# Recognition of a Bacterial Carboxypeptidase Regulatory-Like Domain by a Minibinder

The target is a bacterial protein containing a carboxypeptidase regulatory-like domain, and its partner is a 79-residue minibinder. All structures and binding effects described here are computed, and none has been measured.

Target sequence: MAAAGLVGCGEDRGLVPVTGTVTYNGEPVAGGEILFTPQDGSHAARGPLDDSGRYRLGTYGPRDGAVTGMHDVAVILRGPDKPVPEARKGQMMEEDMQGSGDPLIPERYFSPLTSGLTAEVTDDGSNEFDFTLTD

Starting binder: RKPVTVMFIRYQGENFYVDIFREGDLYYFEVPDRDFELLEEFSIEEEDLGLERYEDEIEKNRFLERMLRRVIKRIVENR

Co-folded model of the target and the binder:
Amino acid sequence: MAAAGLVGCGEDRGLVPVTGTVTYNGEPVAGGEILFTPQDGSHAARGPLDDSGRYRLGTYGPRDGAVTGMHDVAVILRGPDKPVPEARKGQMMEEDMQGSGDPLIPERYFSPLTSGLTAEVTDDGSNEFDFTLTD
Amino acid sequence: RKPVTVMFIRYQGENFYVDIFREGDLYYFEVPDRDFELLEEFSIEEEDLGLERYEDEIEKNRFLERMLRRVIKRIVENR
């Protein structure tokens, strides 16, 4: 049927809302990023963490949700990128001009493979997942 | 192909995601834009990438992040 697309106006891609907060040592993980990677290989969801450490996931656009199922989760927070001093730009390899900022939370959280964080997203629940990160 | 991980890379204040998959001896990398149009896609043999030399998953992630920042730099410079 050529009209199948009109039924899916909105979020008919199997996405559900997912929100939550992330804290570390009692402080919000503000300004970072959270990733939900489905274990079944579907498209990952992501979202920025606001000043209160709160996120709302998007998959195909901001805040449109995540697919259901088990997800492995990552949380990334770094300090500012480390620019090369201006006097050395012509003398340095370009890779030195783009150093990553220092980790501001334990680095194991930066990959869904090492974080130990998971969430089961359902089409019948609240899908609010709060993570308390530890050293 | 099997998902391996998703990398988040911030470069010059801009956010990028890299989806990483593996099939046999090949790693596949996809770098979508905000509309899920691929900005870049490529593959590297495990033998050439050298990830199995790392025993620590955190060290693997650091290597991938560093390598992918170079890819993202080229993407940004060519637009």

The target's site combines a strand surface (E33, L35, T37, R46, I76), flanking loops (around G41, Y60, S100 and L113) and a short helical stretch bearing E107 and R108. The binder meets it with two strands, a loop and a helix. Each variant is made from, and compared with, the best design so far, called the working design.

## 1. T to W at position 5

Under this mutation, predicted binding is worse. T5, in the binder's first strand, rests against target L113, whereas tryptophan only grazes target P112. Binder E65 gains a salt bridge to target R78, but the large ring seems a poor substitute for the compact threonine.

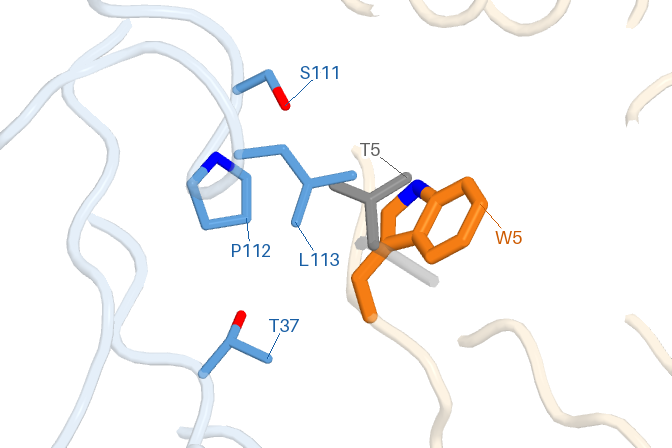
T to W at position 5 near target P112 and L113, with the old side chain gray, the new one orange and target residues blue. Only one of the repeated predictions is pictured each time, with dashes for its possible hydrogen bonds; only those that persist from model to model count as bonds in the text.

## 2. K to E at position 73

In the calculations, this mutation appears neutral. K73, in the binder's helix, only brushes target E94, and glutamate finds no lasting partner. So marginal a contact probably explains why charge reversal is tolerated.

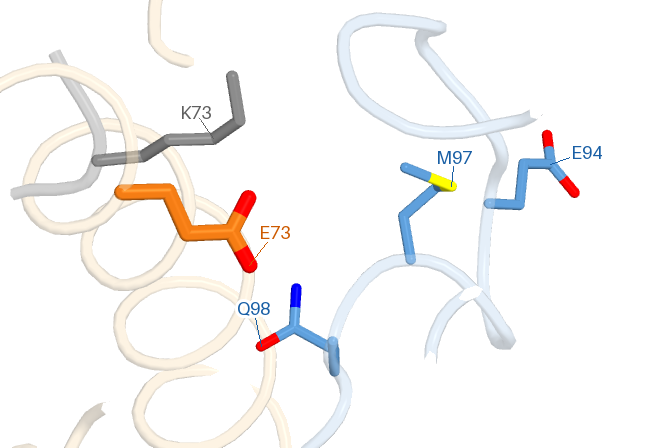
K to E at position 73, with target E94, M97 and Q98.

## 3. V to Y at position 6 and E to Y at position 65

With these mutations, the binder is predicted to rank far below the working design. Beforehand, strand residue V6 lightly touches target L35, T37, A44 and P112, and helix residue E65 hydrogen-bonds to target S100. The variant cannot be placed reliably. Crowding by the rings is plausible, but neither mutation can be singled out.

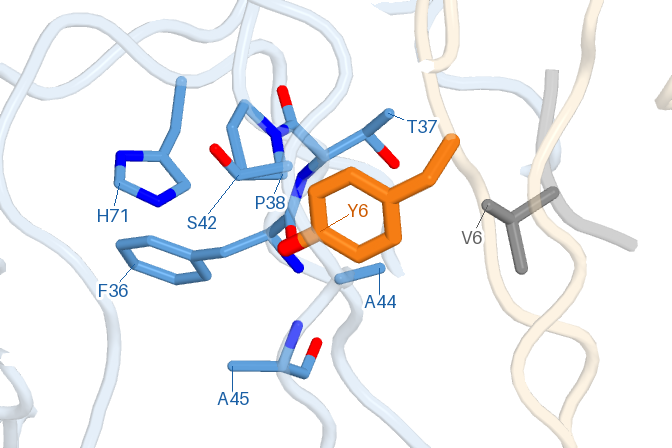
V to Y at position 6, laid onto the earlier pose, with target T37, A44 and neighbours.

## 4. F to E at position 8

Under this mutation, computed binding is far worse. F8, in the binder's first strand, lies against target E33, L35 and I76. Glutamate gives up that packing and brings a negative charge near E33, so repulsion probably compounds the loss of nonpolar contact.

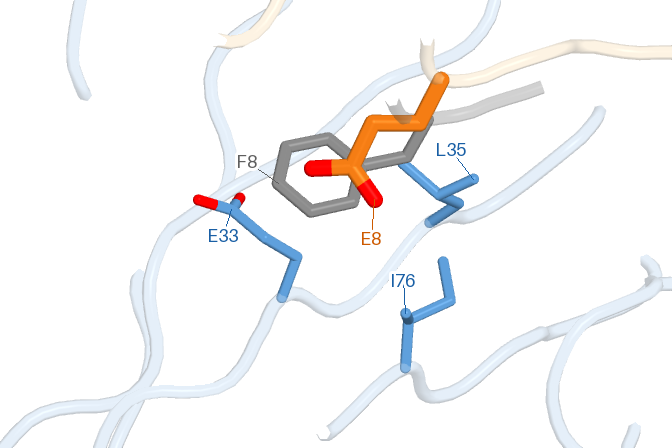
F to E at position 8, with target E33, L35 and I76.

## 5. R to K at position 70

The modelling suggests no effect on binding. The binder's helical R70 skims target E95, while lysine keeps the charge without a persistent contact. Binder F36 loses touch with target H43, as in variants 1, 2 and 4, whose differing outcomes suggest that this contact matters little.

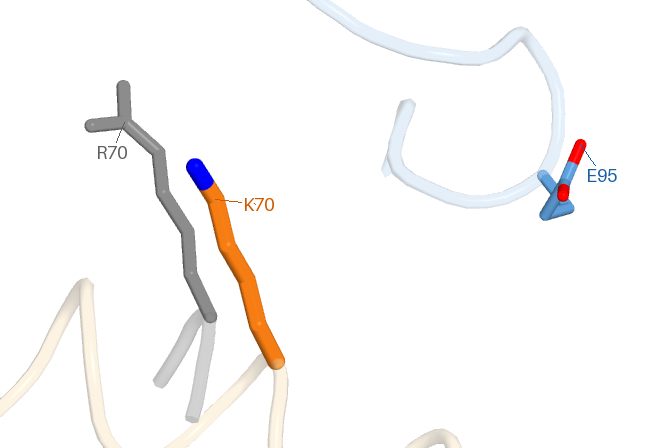
R to K at position 70, with target E95.

## 6. F to K at position 8 and I to N at position 58

With this pair, the binder is expected to rank far below the working design. Both mutations make a nonpolar contact residue polar: F8 covers target E33, L35 and I76, and helical I58 leans on target E107 and R108. No dependable pose emerges. Lysine might complement E33, but no benefit shows, and the two effects cannot be separated.

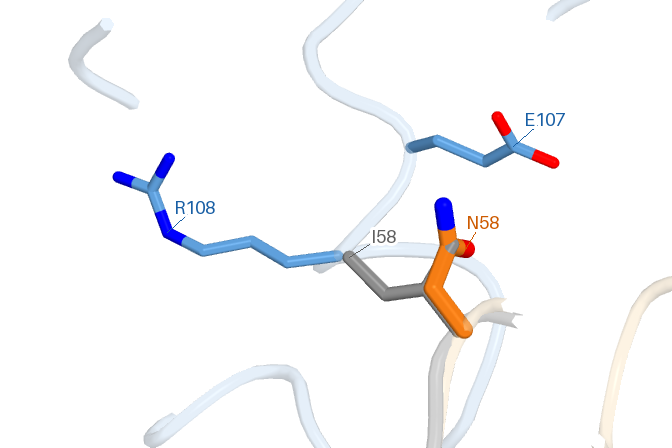
I to N at position 58, laid onto the earlier pose, with target E107 and R108.

## 7. E to D at position 65

Under this mutation, predicted binding is better, and D65 enters the working design. The shorter acid keeps the hydrogen bond to target S100, and binder R69 now bonds to S100 too. A snugger polar arrangement may outweigh the new proximity of binder R66 to the similarly charged target R88. However, the R69 bond also appears in variant 1, so it does not guarantee a gain.

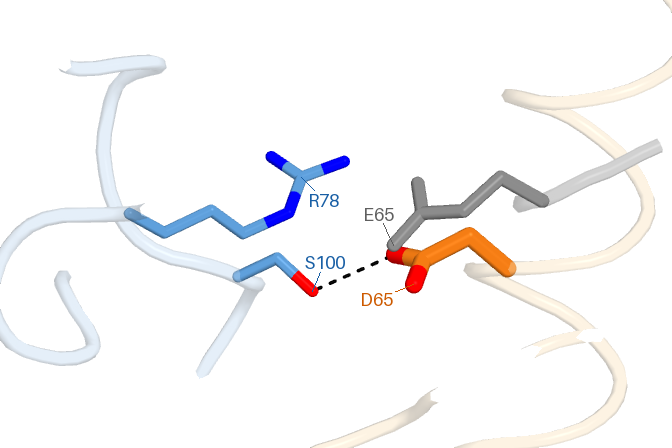
E to D at position 65, with target R78 and S100.

## 8. P to L at position 3

This mutation appears to boost binding in the model and is carried forward. P3, in the binder's first strand, contacts only target G41. Leucine also reaches target T37 and A44 and forms a backbone-to-backbone hydrogen bond with G41, while binder F36 picks up target P62. Unlike proline, leucine has a backbone NH to donate, so both main chain and side chain may contribute.

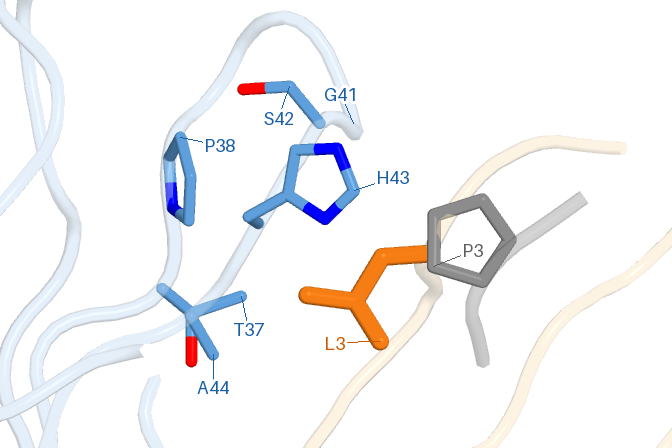
P to L at position 3, with target T37, G41, A44 and neighbours.

## 9. K to R at position 2

With this mutation, the binder's predicted rank is level with the working design, which keeps its lysine. Binder K2 glances off target D40 and G41. Arginine settles against both and hydrogen-bonds to the backbone of target Q39 and D40. The added contacts bring no evident gain, perhaps because water competes for such bonds near a chain end.

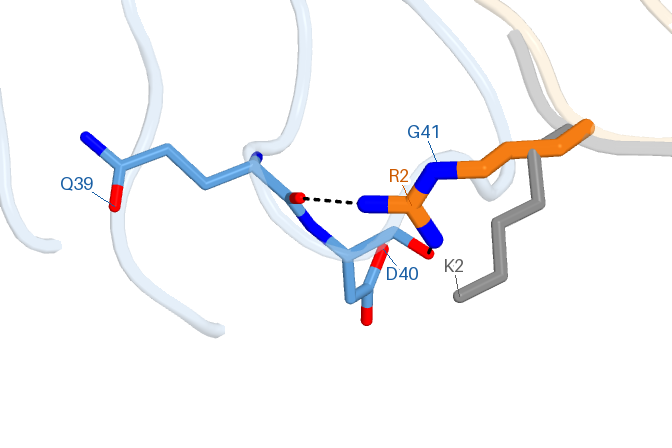
K to R at position 2, with target Q39, D40 and G41.

## 10. E to L at position 57

Under this mutation, modelled binding is far worse. E57, in the binder's helix, sits against target T114, but leucine holds no contact and the pose shifts. Binder I58 leaves target E107 and R108, and binder Y17 leaves target L35. A new salt bridge from binder R10 to target D81 does not compensate. Glutamate seems to help position the helix, though its contact alone does not explain so large an effect.

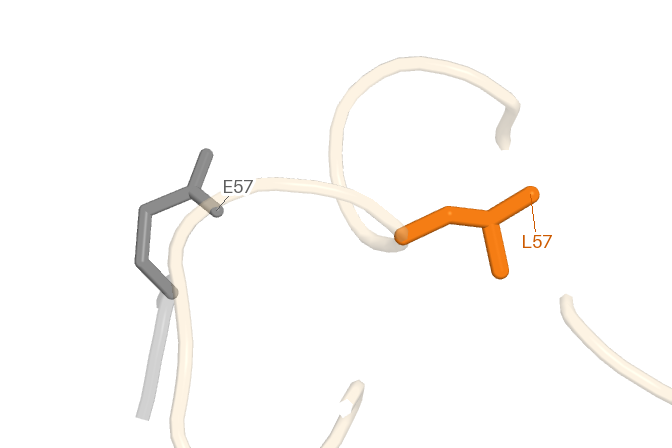
E to L at position 57, with the old binder laid onto the new pose and no target residue near enough to draw.

## 11. N to F at position 61

The calculations indicate that this mutation compromises binding. The binder's helical N61 lightly meets target F110 and S111. Phenylalanine presses against both, but binder F8 loses target L35. The ring may gain local contact by disturbing the fit of the strand.

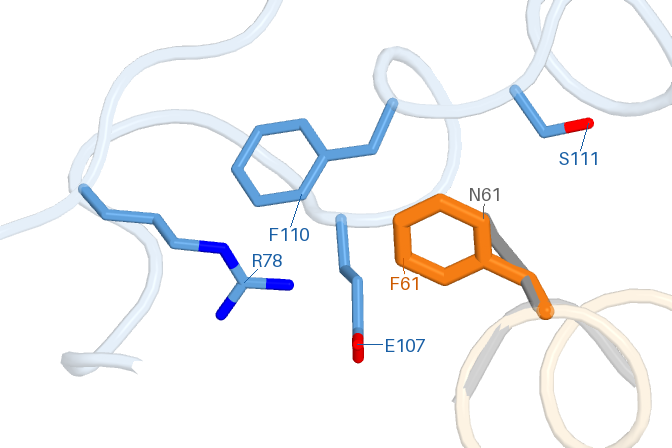
N to F at position 61, with target F110, S111 and neighbours.

## 12. K to R at positions 2 and 73

With both mutations, the binder is predicted to rank alongside the working design, and neither is kept. Binder R2 repeats the contacts of variant 9. In the helix, K73 now rests on target E95, and arginine trades this for target M97. Both positions again seem permissive.

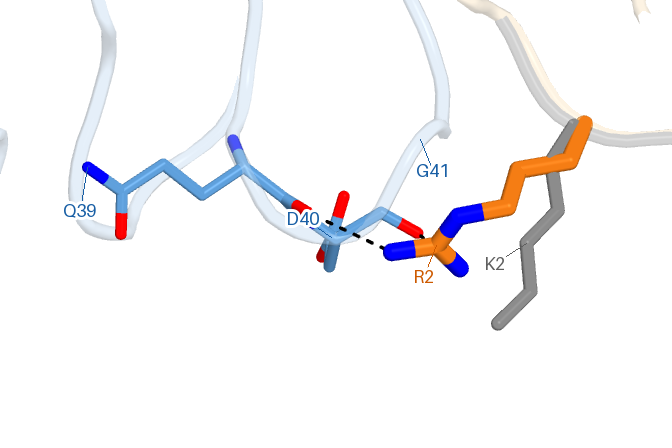
K to R at position 2, with target Q39, D40 and G41.

## 13. E to D at position 47

Under this mutation, computed binding is unaffected. Neither acid engages the target consistently from this binder loop, so shortening the side chain presumably changes little.

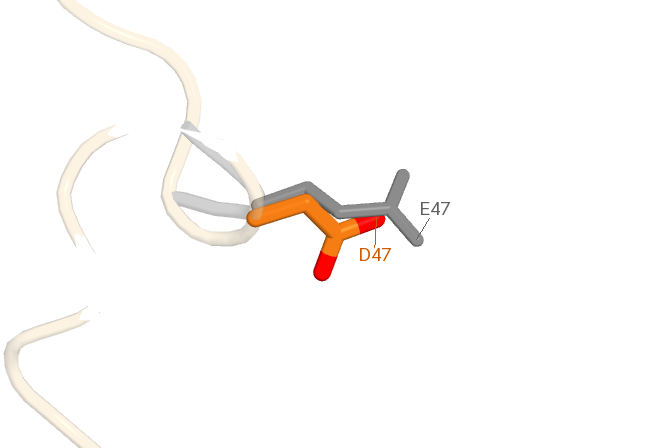
E to D at position 47, with no target residue near enough to draw.

## 14. F to A at position 8 and P to L at position 32

Together these mutations appear to improve modelled binding, and both join the working design. Alanine retains F8's contacts with target E33 and L35 but gives up target I76. In the binder's third strand, P32 has no regular partner, while leucine just reaches target R46. These contacts do not explain the gain, and neither mutation is tested alone. Read with variants 4 and 6, the result suggests that position 8 needs nonpolar character more than bulk.

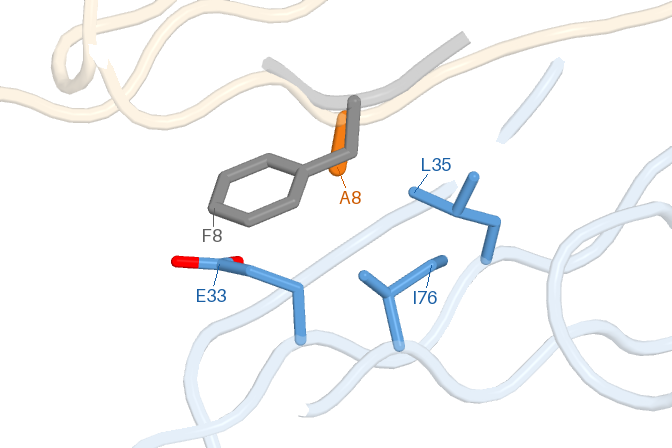
F to A at position 8, with target E33, L35 and I76.

## 15. F to Y at position 36

With this mutation, the binder is expected to rank beside the working design, so phenylalanine stays. Binder loop residue F36 nestles against target R46 and the stretch from G58 to P62. Tyrosine loses target T59 and adds a hydrogen bond to the R46 backbone, an exchange that seems roughly even.

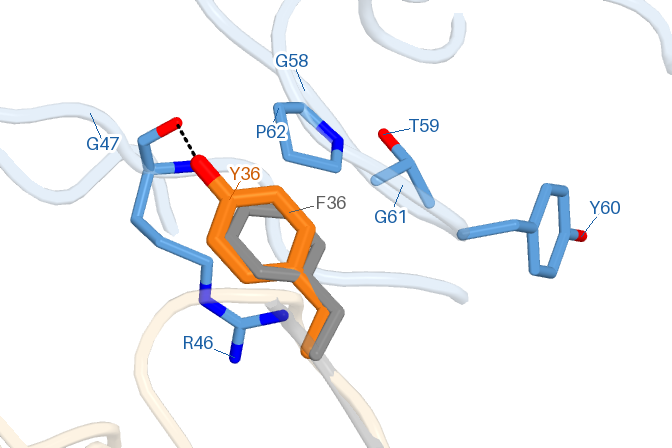
F to Y at position 36, with target R46, G47 and G58 through P62.

## 16. R to I at position 10 and D to L at position 19

Under these mutations, predicted binding is worse. Binder position 10, in the first strand, merely grazes target D81 with either side chain. D19, in the second strand, forms a salt bridge with target R46, whereas leucine only brushes R46 and A44. Binder A8 and N15 gain contact with target I76 and E33, respectively. The lost bridge is the likelier cause, though it is not isolated.

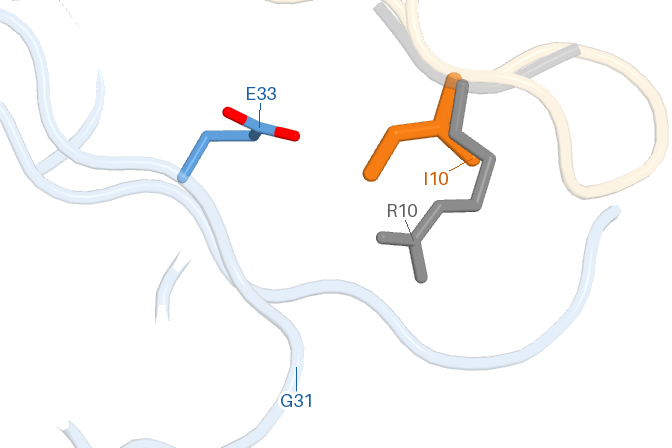
R to I at position 10, with target G31 and E33.

## The resulting design

Variant 14 is the best overall, carrying P to L at position 3, F to A at 8, P to L at 32 and E to D at 65. It is predicted to bind far better than the starting design, with a confidently modelled interface.

Final binder: RKLVTVMAIRYQGENFYVDIFREGDLYYFEVLDRDFELLEEFSIEEEDLGLERYEDEIEKNRFLDRMLRRVIKRIVENR

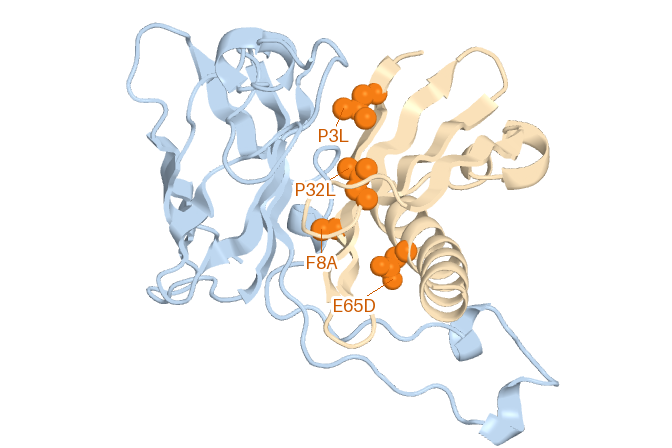
The final complex, with the target pale blue, the binder pale orange and side chains that differ from the start as orange spheres.

## What the target asks of a binder

Along the binder's strands, the predictions favor leucine at position 3 against target T37, G41 and A44, compact residues at 5 and 6, and a nonpolar residue at 8 over target L35. Binder N15 and Y17, never varied, hydrogen-bond to target E33, and an acid at 19 pairs with target R46. Loop position 36 accepts either phenylalanine or tyrosine.

Along the helix, they favor keeping E57 beside target T114, a nonpolar I58 against target E107 and R108, and a short acid at 65 for target S100. The unvaried binder arginines R62 and R69 form salt bridges with target E107 and D81.

Binder positions 2, 47, 70 and 73 tolerate the changes tried. The predictions disfavor an acid at 8, leucine at 57, large rings at 5 or 61, and the paired tyrosines at 6 and 65. Added contacts are no assurance of better predicted binding, especially when existing ones are displaced.